# Mutating a minibinder against a Roadblock/LAMTOR2 domain protein

The target is a Roadblock/LAMTOR2 domain-containing protein from Gemmatimonadota.

Target sequence: MTDPTVAEAWVAAPLRRLKEDARLISGVLLYPTGRAVGQFGFSNAADVMSICALTSAINASSRELGRQLDGKPFYELHHAGADRQVFMARATSGGQEFLFVGVFDRESSLGVVEIYFAEFQKALEKLRPEKQVPVPGPSGDFEGELNRSLDALFGPIGKR

Starting binder: SYYSLEDFGLSPEEVRKMLSEFIEMIENSGQLQAVKAAINELMYQAARAKSPEIRQAIIDAIYRLRKIYLKYKKQQ

In silico complex, binder last:
């Protein structure tokens, strides 16, 4: 698993560099809605899906906590476990927001991760293809959009 | 690749088992946003599934997650 697995080719090199320079064990880049964009260090799609869903939820709660405590969203979190640590942060490129979650141990540190994450952020800003359409963030009409999408893609759904 | 559940070589039965375990984890989280994110990912996967059997397994999982979503929304 030396090279990242990506949905969009342009993120592969930045993710590989971040992994190597910050000595991350694993990581996932995702849209805030929970859709994975690229990953490294996972061998199984269900694990990536689970991390994306949980990170999306944690990000939403963390932003609200920031609003409650500091008047503005928190955009970065760090969890220091006994052996493993988790870094979660927002990244942006060309108006598109992303979330990153990375795992590291004693081979690295939060300070090292933050330095190379800043380089990663710069790389994303330079590399995003100008023709990509931004992916919208979470919608206030989630239920309506879901029902319409299910009808459009798979035919009428039953009750609820 | 993680773009499609079919890329892992799983049978439709194996996909259904994996999705059931995933849904259980999402439900155990108790987080409405995790349910919404899971639905968004599975919608993406369903739109790209080539096997009708795998596509249907994903659709069934989406409907199960939708029920969980509606349960949590009703509790708010």
């Amino acid at each position: 698993m030396t090279d990242p697995t990506v949905a969009e080719a342009w993120v592969a090199a930045p993710l590989r560099r971040l992994k190597e320079d910050a000595r991350l064990i694993s990581g996932v880049l995702l849209y805030p809605t929970g859709r994975a964009v690229g990953q490294f260090g996972f061998s199984n799609a269900a694990d990536v899906m689970s991390i994306c869903a949980l990170t999306s939820a944690i990000n939403a709660s963390s932003r609200e906590l920031g609003r409650q405590l500091d008047g503005k969203p928190f955009y970065e979190l760090h969890h220091a476990g006994a052996d493993r640590q988790v870094f979660m942060a927002r990244a942006t490129s060309g108006g598109q927001e992303f979330l990153f979650v990375g795992v590291f141990d004693r081979e690295s540190s939060l300070g090292v991760v933050e330095i190379y994450f800043a380089e990663f952020q710069k790389a994303l800003e330079k590399l995003r293809p100008e023709k990509q359409v931004p992916v919208p963030g979470p919608s206030g009409d989630f239920e309506g959009e879901l029902n319409r999408s299910l009808d459009a893609l798979f035919g009428p759904i039953g009750k609820r | 690749s993680y773009y499609s559940l079919e890329d892992f070589g799983l049978s439709p039965e194996e996909v259904r088992k994996m999705l059931s375990e995933f849904i259980e984890m999402i439900e155990n989280s108790g987080q409405l946003q995790a349910v919404k994110a899971a639905i968004n990912e599975l919608m993406y996967q369903a739109a790209r599934a080539k096997s009708p059997e795998i596509r249907q397994a994903i659709i069934d999982a989406i409907y199960r997650l939708r029920k969980i979503y509606l349960k949590y929304k009703k509790q708010q």

All structures and binding effects described here are computed rather than measured.

## The binder's opening loop and helix 3

Binder loop residue Y2 only grazes target V6 and A7. How would you characterise the impact of Y2→V on the bound state?

Prediction: The bound state is about as stable as in the template, meaning the best design so far, which stays in place. V2 packs against V6, A7 and the target's A36–Q39 stretch, but binder Y3 loses target A7, so the gain may be offset.

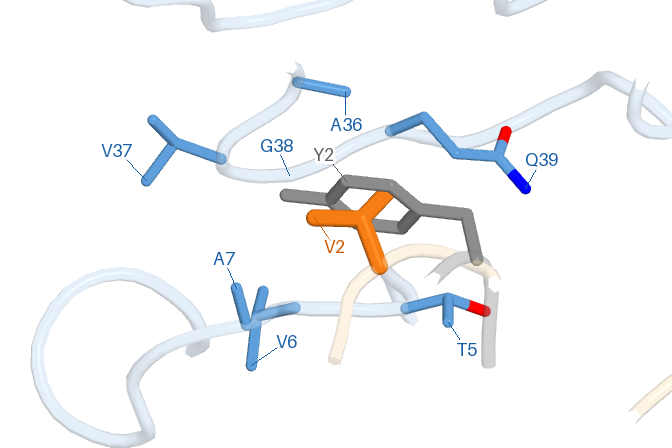
Y2→V near target V6, A7 and A36–Q39, with the old binder overlaid on the new pose (old side chain gray, new orange, target blue). Dashes in these pictures mark polar contacts in a single prediction; the text follows the consensus of the predictions, so the two can differ.

In binder helix 3, R66 rests on target L146 and hydrogen-bonds to N147. Is R66→K favourable or unfavourable for binding?

Prediction: Neither; it looks neutral, and the template stands. Lysine keeps both interactions, probably because it also offers a long, positively charged side chain.

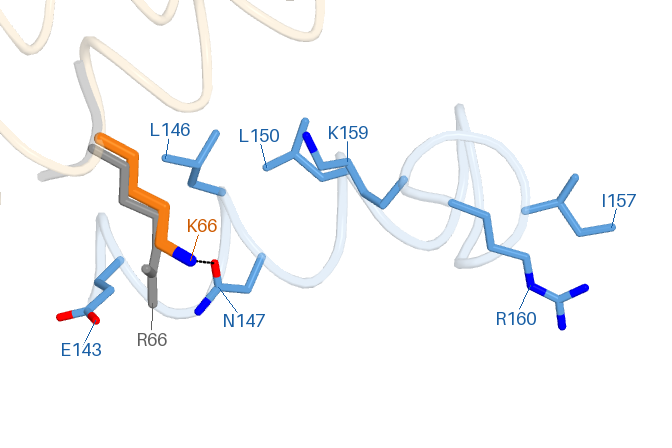
R66→K near target L146 and N147.

Binder F8 touches target A45, F22 touches M49 and S50, A46 touches F154, and Y69 touches F142 and E143. What is the expected binding outcome of F8→Y, F22→Y, A46→E and Y69→E?

Prediction: Probably diminished binding, so the template is kept. No reliable pose emerges. Glutamates may suit the target's phenylalanines and acidic E143 poorly, but no single mutation can be blamed.

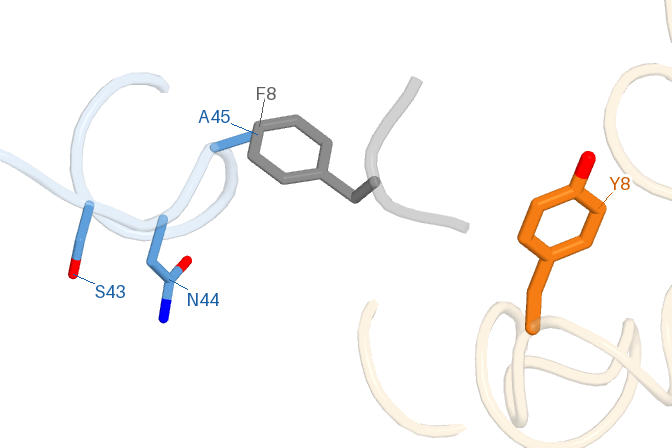
F8→Y near target S43–A45, with the variant overlaid on the earlier pose.

How would you characterise the impact of Y2→A, at the binder position that brushes target V6 and A7?

Prediction: The bound state is essentially unaltered, as is the template. A2 lies against target A36–G38, while binder Y3 trades A7 for A45 and M49. The loop seems able to rearrange without a ring at position 2.

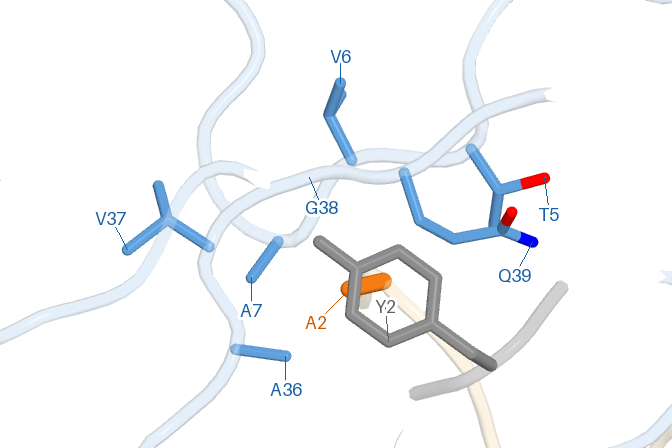
Y2→A near target V6, A7 and A36–G38, with the old binder overlaid on the new pose.

Binder loop residue F8 packs against target A45. Is F8→W favourable or unfavourable?

Prediction: Favourable, and this variant becomes the template. W8 keeps A45 and adds target Q39, S43, N44 and V48. The larger indole ring probably covers surface that phenylalanine cannot reach.

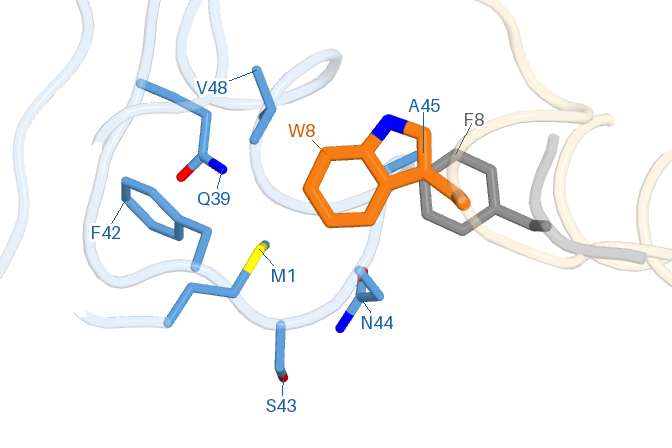
F8→W near target Q39, S43–A45 and V48.

## The helical faces and the adjoining loop

In binder helix 2, K36 contacts target F142 and A37 contacts A53; Y63, in helix 3, contacts L150 and R160. What is the expected binding outcome of K36→R, A37→D and Y63→E?

Prediction: Probably much diminished binding; the template remains. The variant has no dependable pose. Pressing aspartate against A53 or glutamate against L150 could bury a charge, though neither is tested alone.

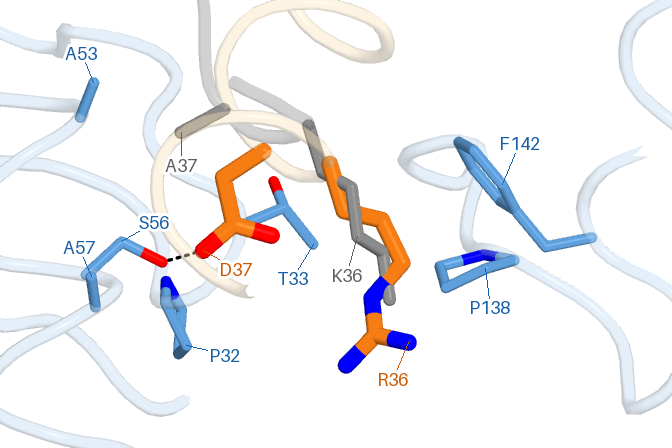
A37→D and K36→R near target A53 and F142.

Binder Y3 touches target T5, A7, A36, G38, Q39 and V48, and hydrogen-bonds to the Q39 backbone. In helix 1, M18 touches target A46 and M49, and M25 touches S50 and L54. How do Y3→F, M18→Q and M25→R affect the bound state?

Prediction: The bound state is greatly stabilised, giving a new template. F3 gives up the hydrogen bond and V48 but adds target V6 and V37. Q18 hydrogen-bonds to the backbone of target A45 and A46, and R25 forms a salt bridge with D47. Matching polar partners while extending nonpolar packing plausibly outweighs binder N40's lost contact with target T33, but the mutations share the credit.

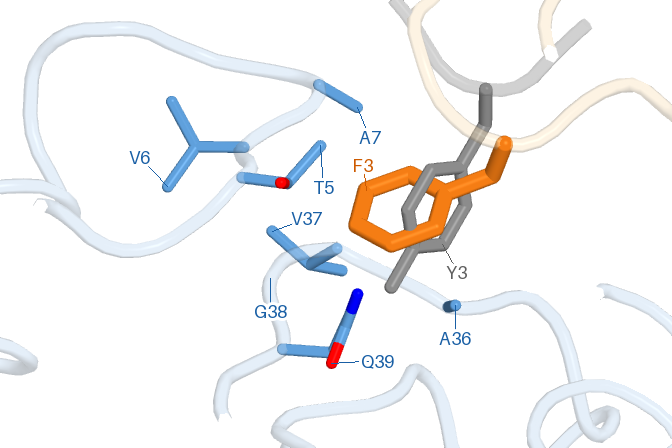
Y3→F near target T5–A7 and A36–Q39.

## The lysines of helix 3

Binder K71 has no lasting contact with the target. Is K71→R favourable or unfavourable?

Prediction: Neither; it looks neutral, and the template stays. R71 also makes no steady contact, which probably explains the result. The salt bridge from binder K73 to target E143 disappears without evident cost.

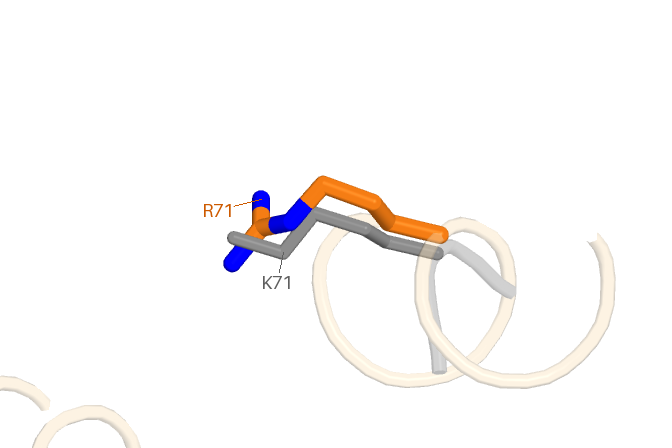
K71→R, with no target residue close enough to draw.

Binder K67 likewise makes no steady target contact. What is the expected binding outcome of K67→S?

Prediction: Probably unchanged binding, so the mutation is not carried forward. Serine finds no partner either. Binder D60 loses its salt bridge to target R160, suggesting that this pair contributes little.

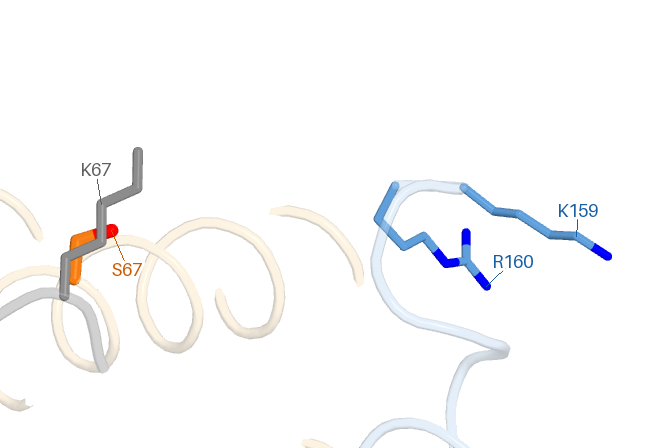
K67→S near target K159 and R160.

## Helix 2 and the surrounding contacts

Binder Y2 now touches target T5, and M43 in helix 2 lies against L146, S149, L150 and L153. Binder V15 and Y72 have no steady contacts. How would you characterise the impact of Y2→E, V15→A, M43→K and Y72→F?

Prediction: The bound state is stabilised, and the template takes all four mutations. K43 leaves L150 and L153 but still packs against L146 and S149, adding a hydrogen bond to S149. Its hydrocarbon stem and polar tip may suit this mixed surface. E2 touches target V6, while A15 and F72 stay off the interface. Individual contributions are unresolved.

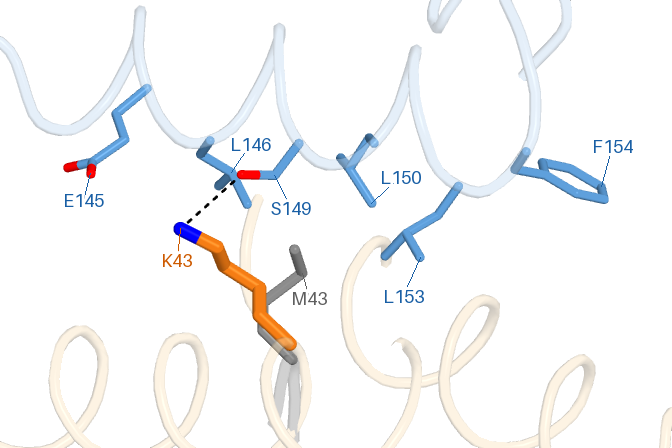
M43→K near target L146, S149, L150 and L153.

Binder E2 touches target V6, A34 skims A53, L54 and A57, and Y63 packs against L150, F154, I157 and R160. Are E2→M, A34→K and Y63→V together favourable or unfavourable?

Prediction: Strongly unfavourable; the template is retained. No convincing pose is found. Valine may be too short to span the tyrosine's patch, and lysine may crowd a nonpolar stretch of target helix.

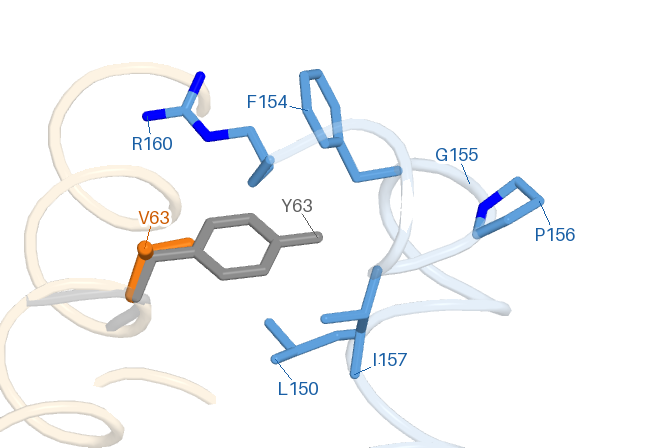
Y63→V near target L150, F154, I157 and R160, with the variant overlaid on the earlier pose.

## Helix 1 and its neighbours

Binder Q18 packs against target N44 and A46 and hydrogen-bonds to the A45 and A46 backbone. F22 contacts target A46, M49 and S50, E2 contacts V6, and D7 has no steady partner. What is the expected binding outcome of E2→Y, D7→E, Q18→M and F22→Y?

Prediction: Probably diminished binding, leaving the template in place. M18 packs against target A45, A46 and M49, but the backbone hydrogen bonds are gone, a plausible cost. Y22 loses A46, and neither Y2 nor E7 engages the target.

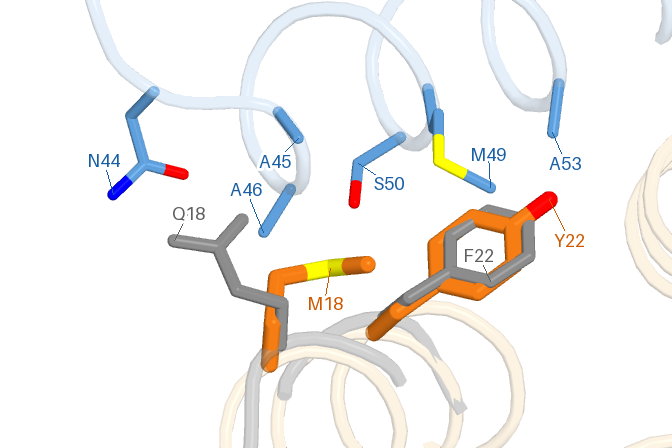
Q18→M and F22→Y near target A45, A46, M49 and S50.

Binder I59 touches target F154 and R66 touches L146, while E2 meets V6 and Q18 bonds to the backbone of A45 and A46. How do E2→W, Q18→L, I59→W and R66→F affect the bound state?

Prediction: The bound state is greatly destabilised, so the template stays. The new rings all spread further: W2 over target T5, Q39 and V48, W59 over S149, L150, L153 and F154, and F66 over E143, L146, N147 and L150. However, L18 cannot make the glutamine's hydrogen bonds, and binder K43 loses target S149. Added bulk apparently does not compensate.

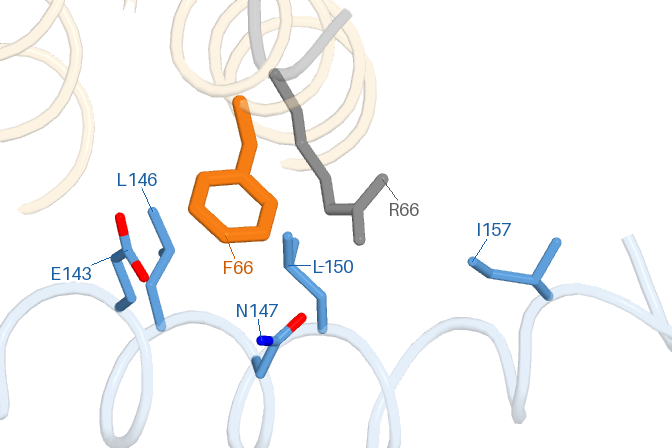
R66→F near target E143, L146, N147 and L150.

Binder F3 covers target T5–A7 and A36–Q39, A34 lightly touches A53, L54 and A57, and Y69 rests on F142 and E143. Are F3→M, A34→L and Y69→N favourable or unfavourable?

Prediction: Strongly unfavourable; the template holds. The pose shifts. M3 keeps most of the loop's contacts, L34 packs against target A53 and L54, and N69 moves to I157. Binder Q33, K36 and A37 lose target A57, F142 and A53, respectively. Leucine may wedge helix 2 away, though losing either ring could also matter.

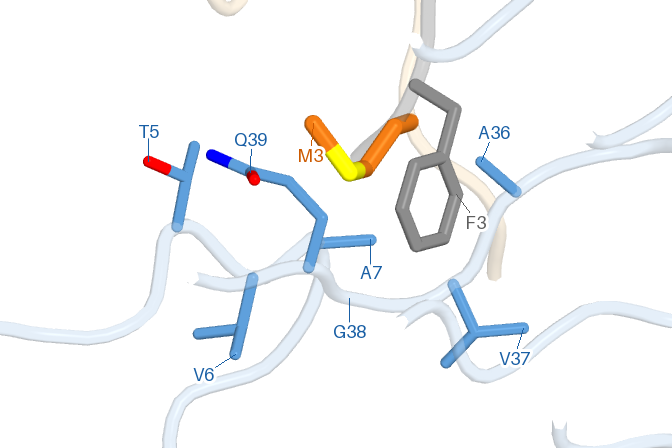
F3→M near target T5–A7 and A36–Q39, with the old binder overlaid on the new pose.

Binder Q18 bonds to the target's A45 and A46 backbone, F22 lies on A46, M49 and S50, and K36 lies on F142. What is the expected binding outcome of Q18→F, F22→R and K36→I?

Prediction: Probably much diminished binding, and the template is unchanged. No trustworthy pose results. Phenylalanine's side chain cannot replace glutamine's hydrogen bonds, and arginine may fit poorly against M49.

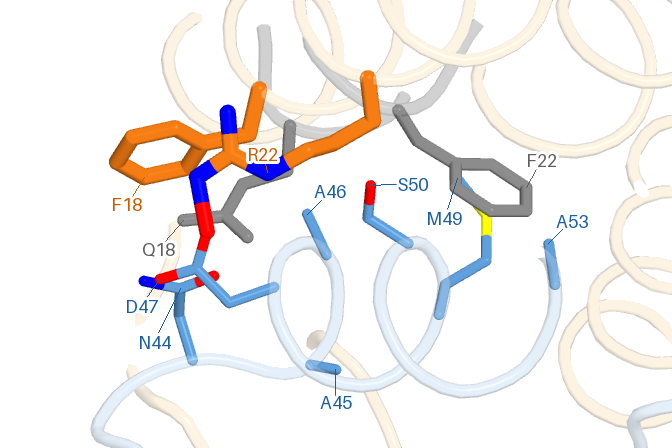
F22→R and Q18→F near target A45, A46, M49 and S50.

## Charged pairs and the loop's contacts

Binder R25 pairs with target D47 and touches S50, while E21 grazes A46. Binder E41 pairs with target R35, against which Y44 packs. How would you characterise the impact of E21→R, R25→H, E41→Y and Y44→D?

Prediction: The bound state is greatly destabilised; the template stands. H25 keeps only S50, and Y41 packs against R35 and M49, so both salt bridges vanish. R21 and D44 barely reach the target, and binder R48 now sits near the like charge of R35. Poorer charge matching is a likely cause.

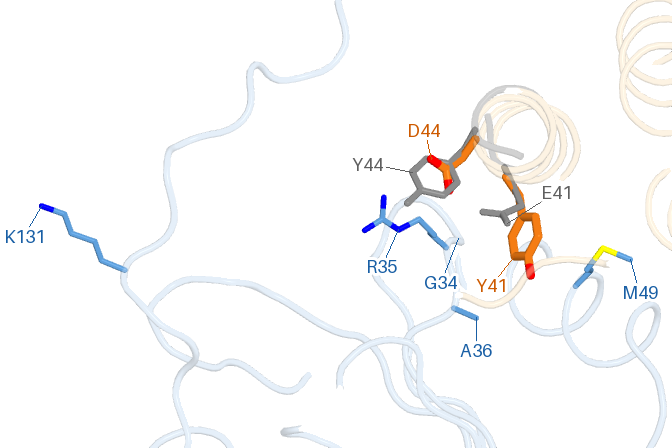
E41→Y and Y44→D near target R35 and M49.

Binder F3 covers target T5–A7 and A36–Q39, W8 covers S43–A45 and V48, Q18 bonds to the A45 and A46 backbone, and Y63 covers L150, F154, I157 and R160. Are F3→L, W8→F, Q18→F and Y63→K favourable or unfavourable?

Prediction: Strongly unfavourable, so none is kept. L3 loses A7, G38 and Q39, F8 and F18 only skim the target, and K63 has no steady contact. Several anchors appear to weaken at once.

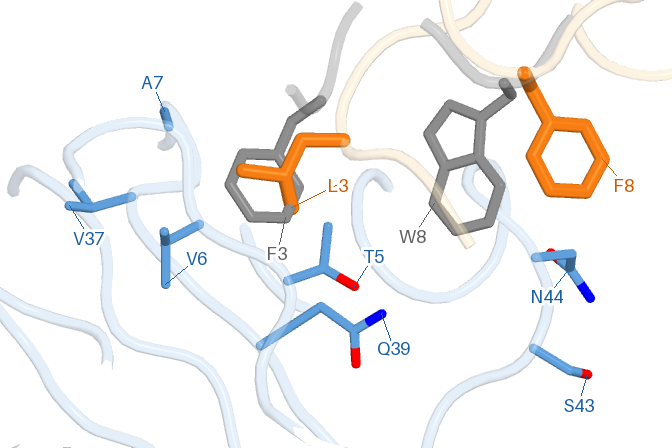
F3→L and W8→F near target T5–A7, V37, Q39, S43 and N44.

Binder E2 packs against target V6, while Q45 brushes M49 and L70 brushes E143. What is the expected binding outcome of E2→R, Q45→K and L70→I?

Prediction: Probably diminished binding; the template remains. R2 loosens from V6, K45 packs against M49, and I70 still only brushes E143. Binder K73 loses its salt bridge to E143, but that also happens with the neutral K71→R, so the contacts offer no clear explanation.

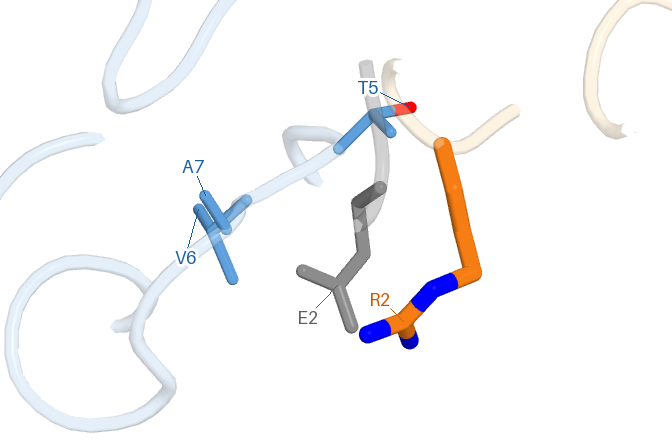
E2→R near target T5–A7.

## What this target favours

The best design carries Y2→E, Y3→F, F8→W, V15→A, M18→Q, M25→R, M43→K and Y72→F. It has a confidently modelled interface and is predicted to bind far better than the starting binder.

Final binder: SEFSLEDWGLSPEEARKQLSEFIERIENSGQLQAVKAAINELKYQAARAKSPEIRQAIIDAIYRLRKIYLKFKKQQ

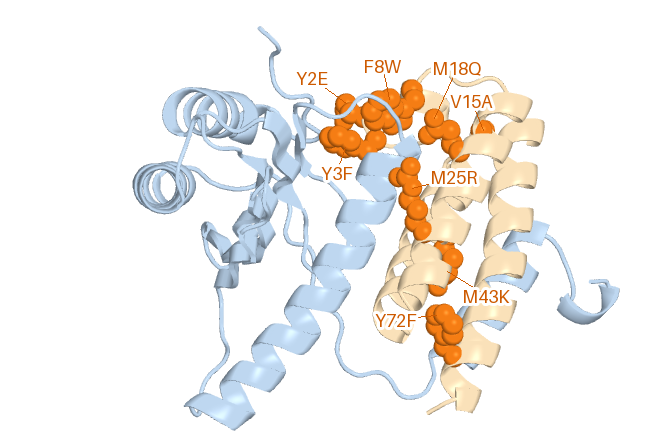
The final complex, with the target pale blue, the binder pale orange and side chains that differ from the start as orange spheres.

The predictions favour aromatic anchors on the binder: F3 against target T5–A7 and A36–Q39, W8 against S43–A45 and V48, F22 against M49, Y63 against L150, F154 and I157, and Y69 against F142. Only the tryptophan's benefit is isolated; support for the others comes from contacts and combined mutations.

Polar target groups appear to want matching binder partners: Q18 for the A45 and A46 backbone, R25 for D47, E41 for R35, and K43 for S149. Small residues seem to suit binder positions 34 and 37, beside target A53. Binder position 2 tolerates valine or alanine in place of tyrosine, 66 accepts lysine, and the mutations tried at 67 and 71 make little difference.

The predictions argue against combinations that remove the aromatic anchors, make position 18 nonpolar, break the salt bridges to D47 and R35, or add bulk or charge beside A53. Extra contacts alone do not ensure better predicted binding.